The target is the pilus assembly protein PilZ from Cellvibrionales, possibly a single domain of it.

Target sequence: MKNNGGGIRSGILNLSLQSVEELYSCYMPFLKNSGLFIPTRKQFSLGDDVFVLLELLEETDKIPLTGKIVWISPVGSSGHRRQGVGIEFPDETSEMLVSKIETHLAGLLSSDRPTYTL

Starting minibinder sequence: KLKKKILKRLKKILKKIAKSYIEYFAKNKKNAEIYSAFKKPLKALKSEKFNYDKFLKIAQRLADLIEKFEEEQ

In silico complex, binder last:
Amino acid sequence: MKNNGGGIRSGILNLSLQSVEELYSCYMPFLKNSGLFIPTRKQFSLGDDVFVLLELLEETDKIPLTGKIVWISPVGSSGHRRQGVGIEFPDETSEMLVSKIETHLAGLLSSDRPTYTL
Amino acid sequence: KLKKKILKRLKKILKKIAKSYIEYFAKNKKNAEIYSAFKKPLKALKSEKFNYDKFLKIAQRLADLIEKFEEEQ
Repeated sequence: MKNNGGGIRSGILNLSLQSVEELYSCYMPFLKNSGLFIPTRKQFSLGDDVFVLLELLEETDKIPLTGKIVWISPVGSSGHRRQGVGIEFPDETSEMLVSKIETHLAGLLSSDRPTYTL
Repeated sequence: KLKKKILKRLKKILKKIAKSYIEYFAKNKKNAEIYSAFKKPLKALKSEKFNYDKFLKIAQRLADLIEKFEEEQ
């Protein structure tokens, strides 16, 4: 008998970032390739591949991207953290995604505002 | 050109994920409904033509189908 989690080690996630503040909260620039935190109750393991459909601010087209789980925040109070997972961008897409995200963030990257991760 | 390489990678990952879900759902339900629902979007995903807008529609359709069958568990 196969367990429920053992057969599905990947997922398709939707992430809607409708404000610069939410984008900032989800952005993980400290990873080698940078990444995004995705609030979710879905359970994953480190290293799982995920596919993400990203709605980014005023952009009319969703941005499809993939990444591997490198961060897991469980349920619990830890200041400003939320339950969810963080993915790291692949080498081949990191520069494009980082450029797109950081254009929207502009000066917020230098702020001391808390995020959902670091 | 670079977009085509990235899109090809995204198609490969999305196809792998969708097939894993089909196999999972088929073990828990009658096969005909599962295979019938996924047949058209998976066939469309295998297209060699570069079409970013069509890819987005297919990806969203697959995401919706997975959510539907997960809720029917």

All structures and binding effects described here are inferred by computation, and none has been observed experimentally.

The first variant carries tryptophan in place of Ile17, in the binder's first helix, and binding is predicted to weaken sharply. Isoleucine rests against the target's Gly11, Ile12 and Val50, whereas the tryptophan variant cannot be placed on the target with any certainty. The large indole ring probably does not fit so close to these strand residues. The starting design remains the baseline.

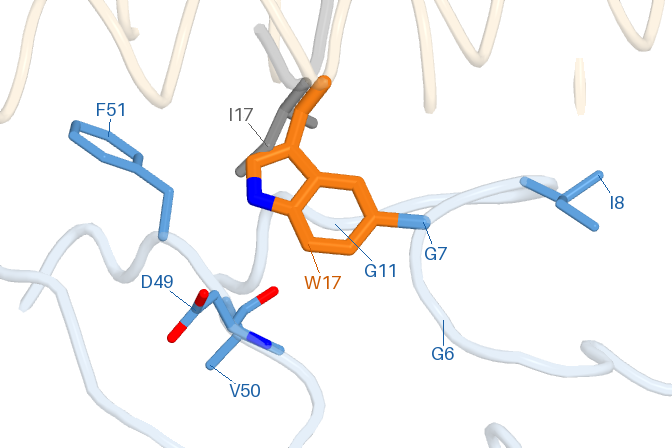
Tryptophan in place of binder Ile17, near target Gly11, Asp49, Val50 and Phe51, with the old side chain gray, the new one orange and target residues blue. Throughout, dashed lines are the polar contacts of just the one model drawn; only those that persist from model to model count as bonds in the text.

Histidine in place of Leu10, also in the first helix, underperforms in silico. Leucine lies against the target's Phe51, Pro64, Leu65 and Thr66, and histidine keeps these contacts except that with Thr66. A flat, polar ring is probably a poorer match than leucine for this largely hydrophobic patch, and the baseline keeps Leu10.

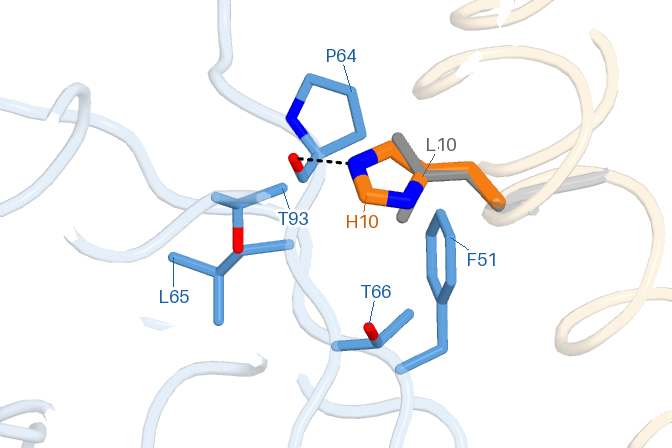
Histidine in place of binder Leu10, with target Phe51, Pro64, Leu65 and Thr66.

With valine in place of Ile66, in the binder's third helix, the modelled interaction gets stronger. Isoleucine sits against the target's Ile12, which the shorter valine only grazes, while the binder's Tyr21 gains a contact with that same residue. Removing a methylene group may let the two helices settle more comfortably around Ile12. This variant becomes the baseline.

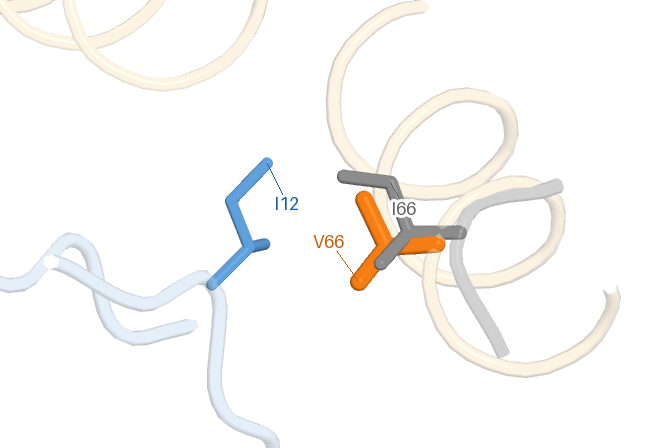
Valine in place of binder Ile66, with target Ile12.

Threonine in place of Gln60, in the third helix, is predicted to weaken binding. Glutamine contacts the target's Leu53 and hydrogen-bonds to its Lys62, but threonine scarcely reaches either. The binder's Leu56 picks up a contact with Lys62, apparently without making up for the shorter side chain's lost packing. Gln60 stays.

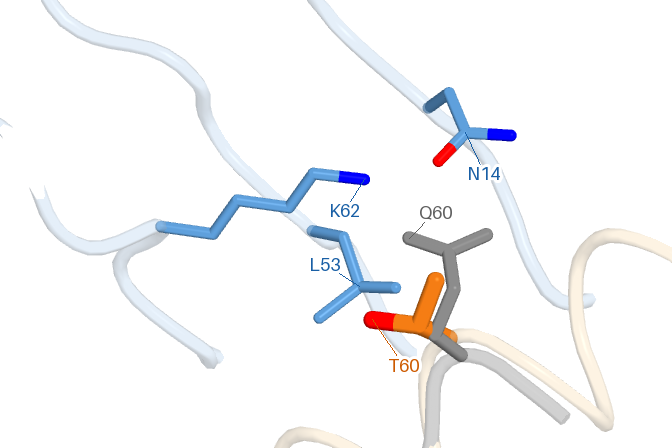
Threonine in place of binder Gln60, with target Asn14, Leu53 and Lys62.

Valine in place of Glu70, near the end of the third helix, leaves predicted binding essentially unchanged. Glutamate lies against the target's Lys42 and forms a salt bridge with it, while valine contacts the target's Ile8 instead. The binder's Tyr21 gains hydrogen bonds to the backbone of target Arg9 and Gly11, and contact with target Ser10 passes from binder Ile17 to Val66. These gains may offset the lost charge pair. The substitution is not carried forward.

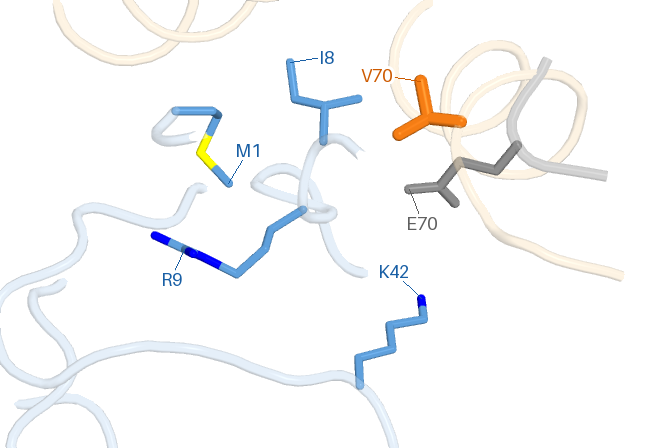
Valine in place of binder Glu70, with target Ile8, Arg9 and Lys42.

With valine in place of Ile17, the modelled interaction is about as strong as before. In the current baseline, isoleucine touches the target's Ser10, Gly11, Ile12, Val50 and Phe51, of which valine retains only Gly11 and Ile12. Other contacts rearrange, with binder Ile13 reaching target Asp49 and binder Tyr21 moving from target Ile12 to Ser10. Position 17 thus seems to accept a slightly smaller aliphatic side chain far more readily than a bulky ring. The baseline retains isoleucine.

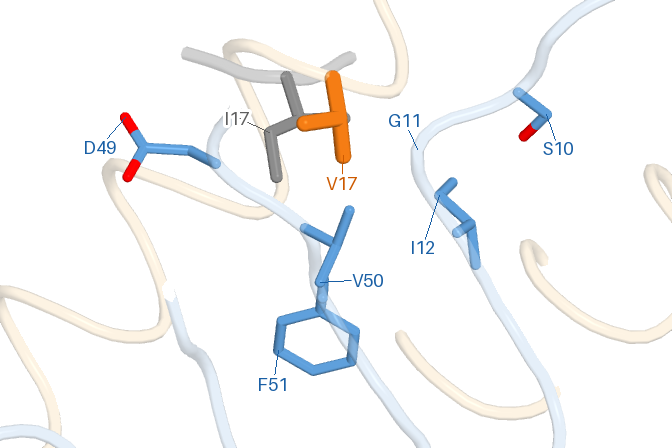
Valine in place of binder Ile17, with target Ser10, Gly11, Ile12, Val50 and Phe51.

Leucine in place of Tyr24, further along the first helix, reduces predicted binding. Tyrosine covers Gly7 and Ile8 near the target's amino terminus, whereas leucine meets only Ile8. The salt bridge between binder Lys16 and target Asp49 also disappears. A broad ring may lie along this glycine-rich stretch better than a branched side chain can, and Tyr24 is kept.

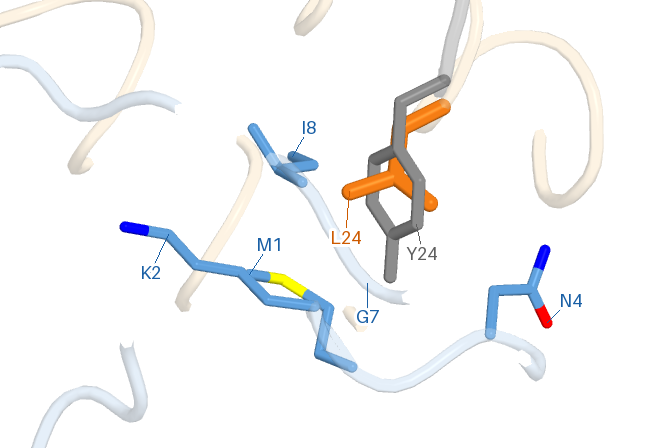
Leucine in place of binder Tyr24, with target Asn4, Gly7 and Ile8.

Histidine in place of Ile13, in the first helix, performs about as well as the baseline in silico. Isoleucine makes a packing contact with the target's Thr66, while histidine hydrogen-bonds to that residue and touches target Asp49 and Val50. Meanwhile, binder Lys16 loses its salt bridge to Asp49, and binder Tyr21 loses contact with target Ile12. These partly polar surroundings appear to suit either side chain, with gains and losses roughly cancelling. The baseline does not change.

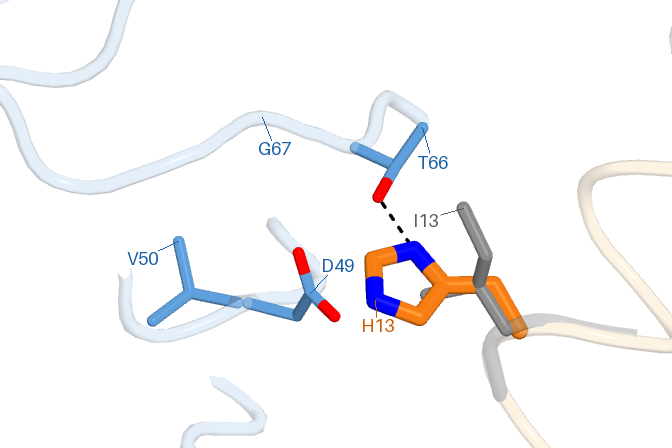
Histidine in place of binder Ile13, with target Asp49, Val50 and Thr66.

With histidine in place of Phe55, in the third helix, the modelled interaction gets much weaker. Phenylalanine lies against the target's Phe51 and Pro64, and the histidine variant yields no reliable bound arrangement. Aromatic and proline rings make good partners for a phenyl group, so the smaller, more polar imidazole probably disrupts a central hydrophobic contact. Phe55 is retained.

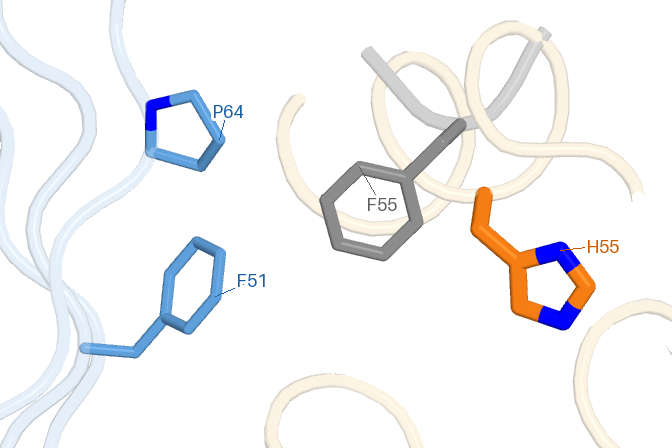
Histidine in place of binder Phe55, with target Phe51 and Pro64.

Isoleucine in place of Tyr24 underperforms the baseline in silico. Like leucine, it keeps the contact with the target's Ile8 and loses that with Gly7, this time without disturbing other contacts. The shared result suggests that hydrophobicity alone is insufficient here and that the reach or flat face of tyrosine matters. Tyrosine again stays.

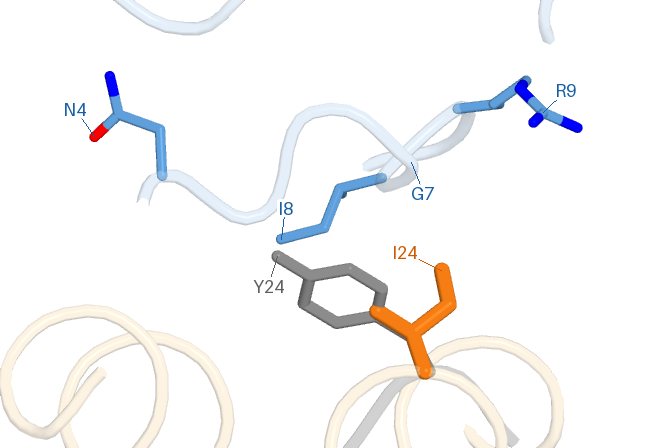
Isoleucine in place of binder Tyr24, with target Gly7, Ile8 and Arg9.

Glutamate in place of Ala63, in the third helix, is predicted to weaken binding greatly. Alanine only brushes the target's Ile12, Asn14 and Leu53, while glutamate presses against Ile12 and Asn14 and hydrogen-bonds to the latter. The added contacts do not themselves explain the loss. A likely cost is fitting a longer, charged side chain into a tight, partly hydrophobic space, where it must shed water with no opposite charge as a partner. The baseline keeps alanine.

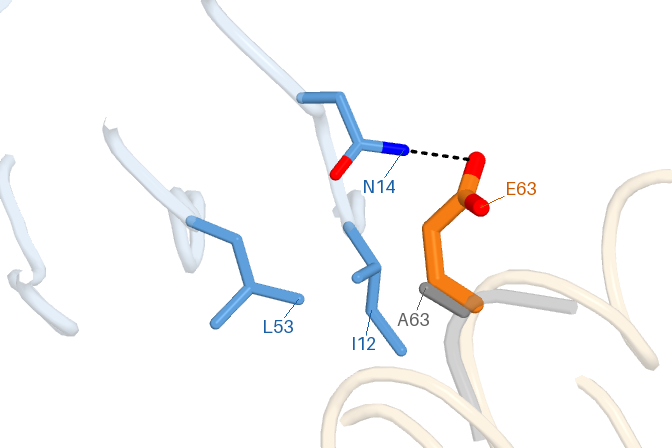
Glutamate in place of binder Ala63, with target Ile12, Asn14 and Leu53.

Valine in place of Phe55 greatly reduces predicted binding. Valine still touches the target's Phe51 and Pro64, so the identity of its partners does not account for the result. The first helix also shifts its contacts, with binder Ile13 gaining target Asp49 and Phe51, and binder Ile17 and Tyr21 losing target Ser10 and Ile12, respectively. Taken with the histidine variant, this suggests that position 55 needs both bulk and a nonpolar surface. Phenylalanine remains in place.

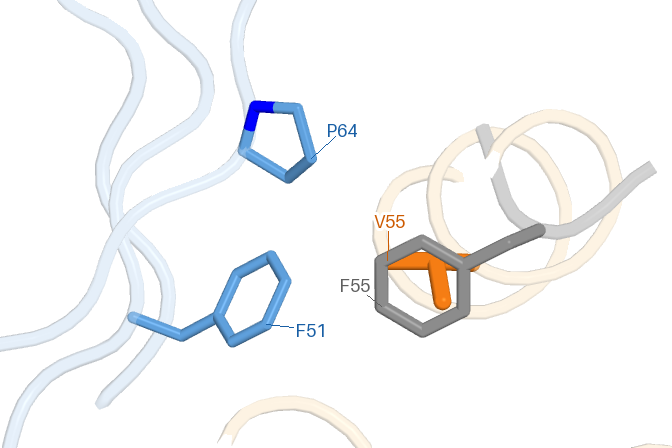
Valine in place of binder Phe55, with target Phe51 and Pro64.

Alanine in place of Leu10 is predicted to weaken binding. Its methyl group reaches only the target's Pro64, giving up Phe51, Leu65 and Thr66. Nearby, binder Ile6 moves from target Thr93 to Pro64, binder Arg9 meets target Pro90, and binder Lys3 forms a salt bridge with target Asp61, but these evidently do not compensate. As histidine also suggests, this site seems to need a nonpolar side chain large enough to fill it. Leu10 is kept.

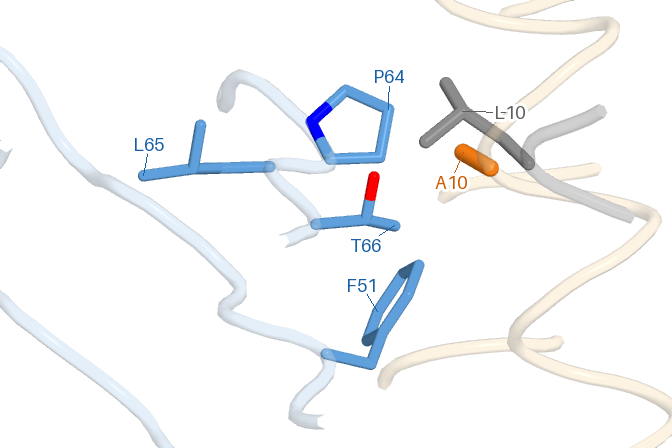
Alanine in place of binder Leu10, with target Phe51, Pro64, Leu65 and Thr66.

Valine in place of Lys15, in the first helix, outperforms the baseline in silico. Neither side chain has a persistent contact with the target. Elsewhere, however, binder Ile17 gains a contact with target Asp49, and binder Glu67 forms a hydrogen bond to target Asn14. The effect is presumably indirect, perhaps through a small change in how the helices sit, although the contacts do not establish a cause. This variant, carrying both Val15 and Val66, becomes the baseline.

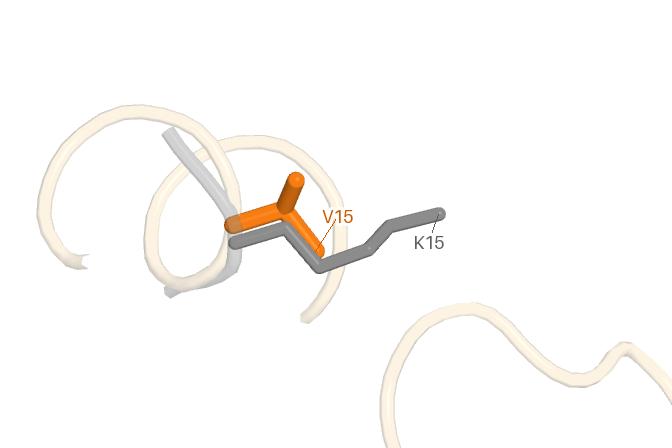
Valine in place of binder Lys15, with no target residue close enough to be drawn.

With histidine in place of Tyr21, in the first helix, predicted binding is reduced. Tyrosine hydrogen-bonds to the backbone of the target's Ser10 and rests against Gly11 and Ile12. Histidine touches target Ile8, Ser10 and Gly11 but loses the hydrogen bond and the Ile12 contact, probably because it is shorter. Binder Lys16 and Glu67 also lose their polar links to the target, and binder Asp53 comes close to the like-charged target Asp61. The baseline keeps Tyr21.

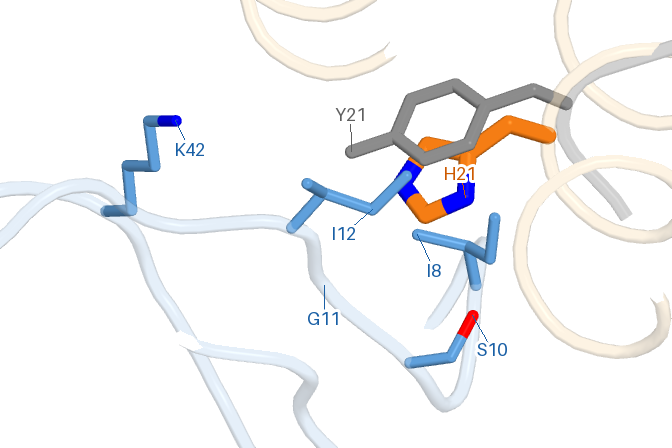
Histidine in place of binder Tyr21, with target Ile8, Ser10, Gly11 and Ile12.

Isoleucine in place of Gln60 has no appreciable effect on predicted binding. It cannot form glutamine's hydrogen bond to the target's Lys62, yet it sits against both Leu53 and Lys62, while binder Ile17 loses its contact with target Asp49. Since threonine hardly reaches these residues and underperforms in silico, filling the space seems to matter more than the hydrogen bond itself. Glutamine remains in the baseline.

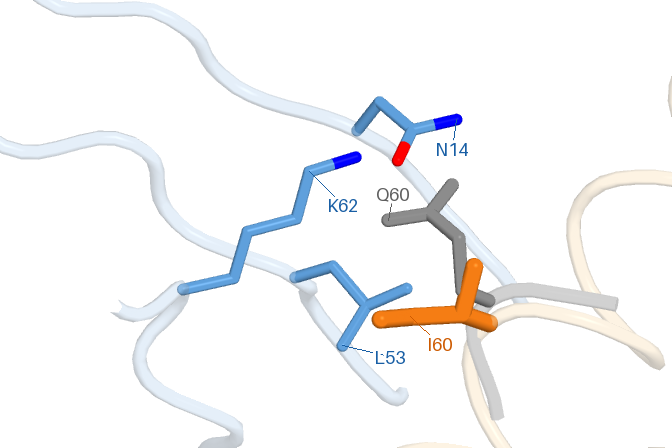
Isoleucine in place of binder Gln60, with target Asn14, Leu53 and Lys62.

With glutamate in place of Ser20, in the first helix, the modelled interaction gets weaker. Serine has no lasting contact with the target, whereas glutamate hydrogen-bonds to target Ser10, and binder Tyr21 gains a hydrogen bond to the backbone of target Ile12. In the third helix, however, Val66, Glu67 and Glu70 lose contacts with the target's Ile12, Asn14 and Lys42, respectively. The new bonds may come at the price of tilting that helix away, and the substitution is not kept.

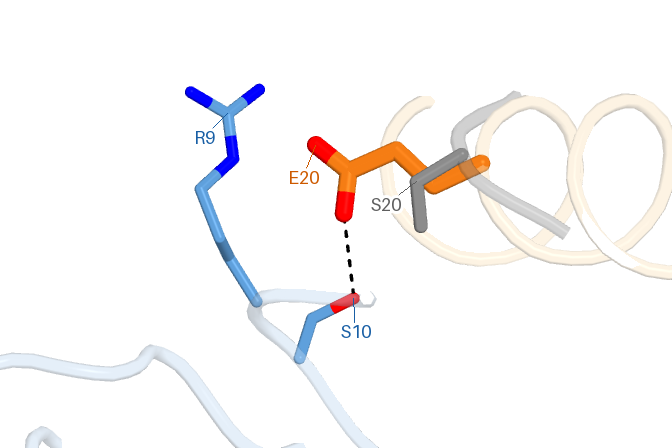
Glutamate in place of binder Ser20, with target Arg9 and Ser10.

The best design overall therefore has valine in place of Lys15 and valine in place of Ile66. It far outperforms the starting design in silico, and its interface is predicted with confidence.

Final sequence: KLKKKILKRLKKILVKIAKSYIEYFAKNKKNAEIYSAFKKPLKALKSEKFNYDKFLKIAQRLADLVEKFEEEQ

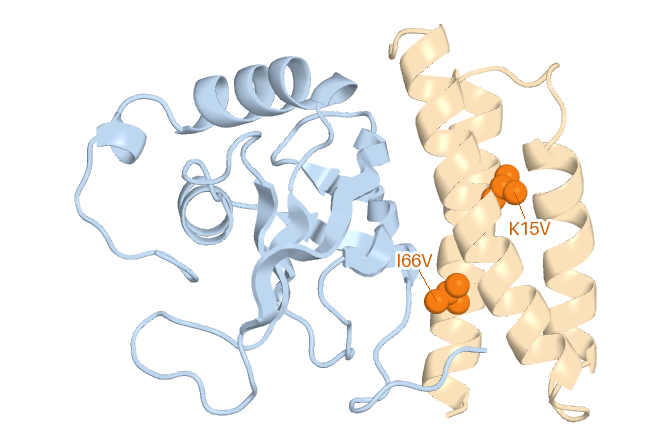
The whole final complex, with the target pale blue, the binder pale orange and the side chains that differ from the start shown as orange spheres.

For this target, the predictions favor a binder whose first and third helices cover the hydrophobic strand surface formed by Ile12, Phe51, Leu53 and Pro64. On the binder, they favor a large nonpolar ring at position 55 and a leucine-sized hydrophobic side chain at position 10, both against target Phe51 and Pro64, with a medium aliphatic residue at position 17 beside target Gly11 and Ile12. Tyrosine is preferred at position 21, where it reaches the target's backbone, and at position 24, although the latter is not among the final design's steady contacts.

Around the target's Ile12, the predictions favor compact side chains, with alanine at binder position 63 and valine at 66. Position 60 appears to need enough size to reach target Leu53 and Lys62, whether polar or not. Positions 13 and 70 tolerate the changes in chemistry tested, and valine is preferred to lysine at position 15 despite lying outside the interface. The predictions argue against tryptophan at 17, smaller or more polar side chains at 10 and 55, and glutamate at 20 or 63, where a new hydrogen bond accompanies weaker modelled binding.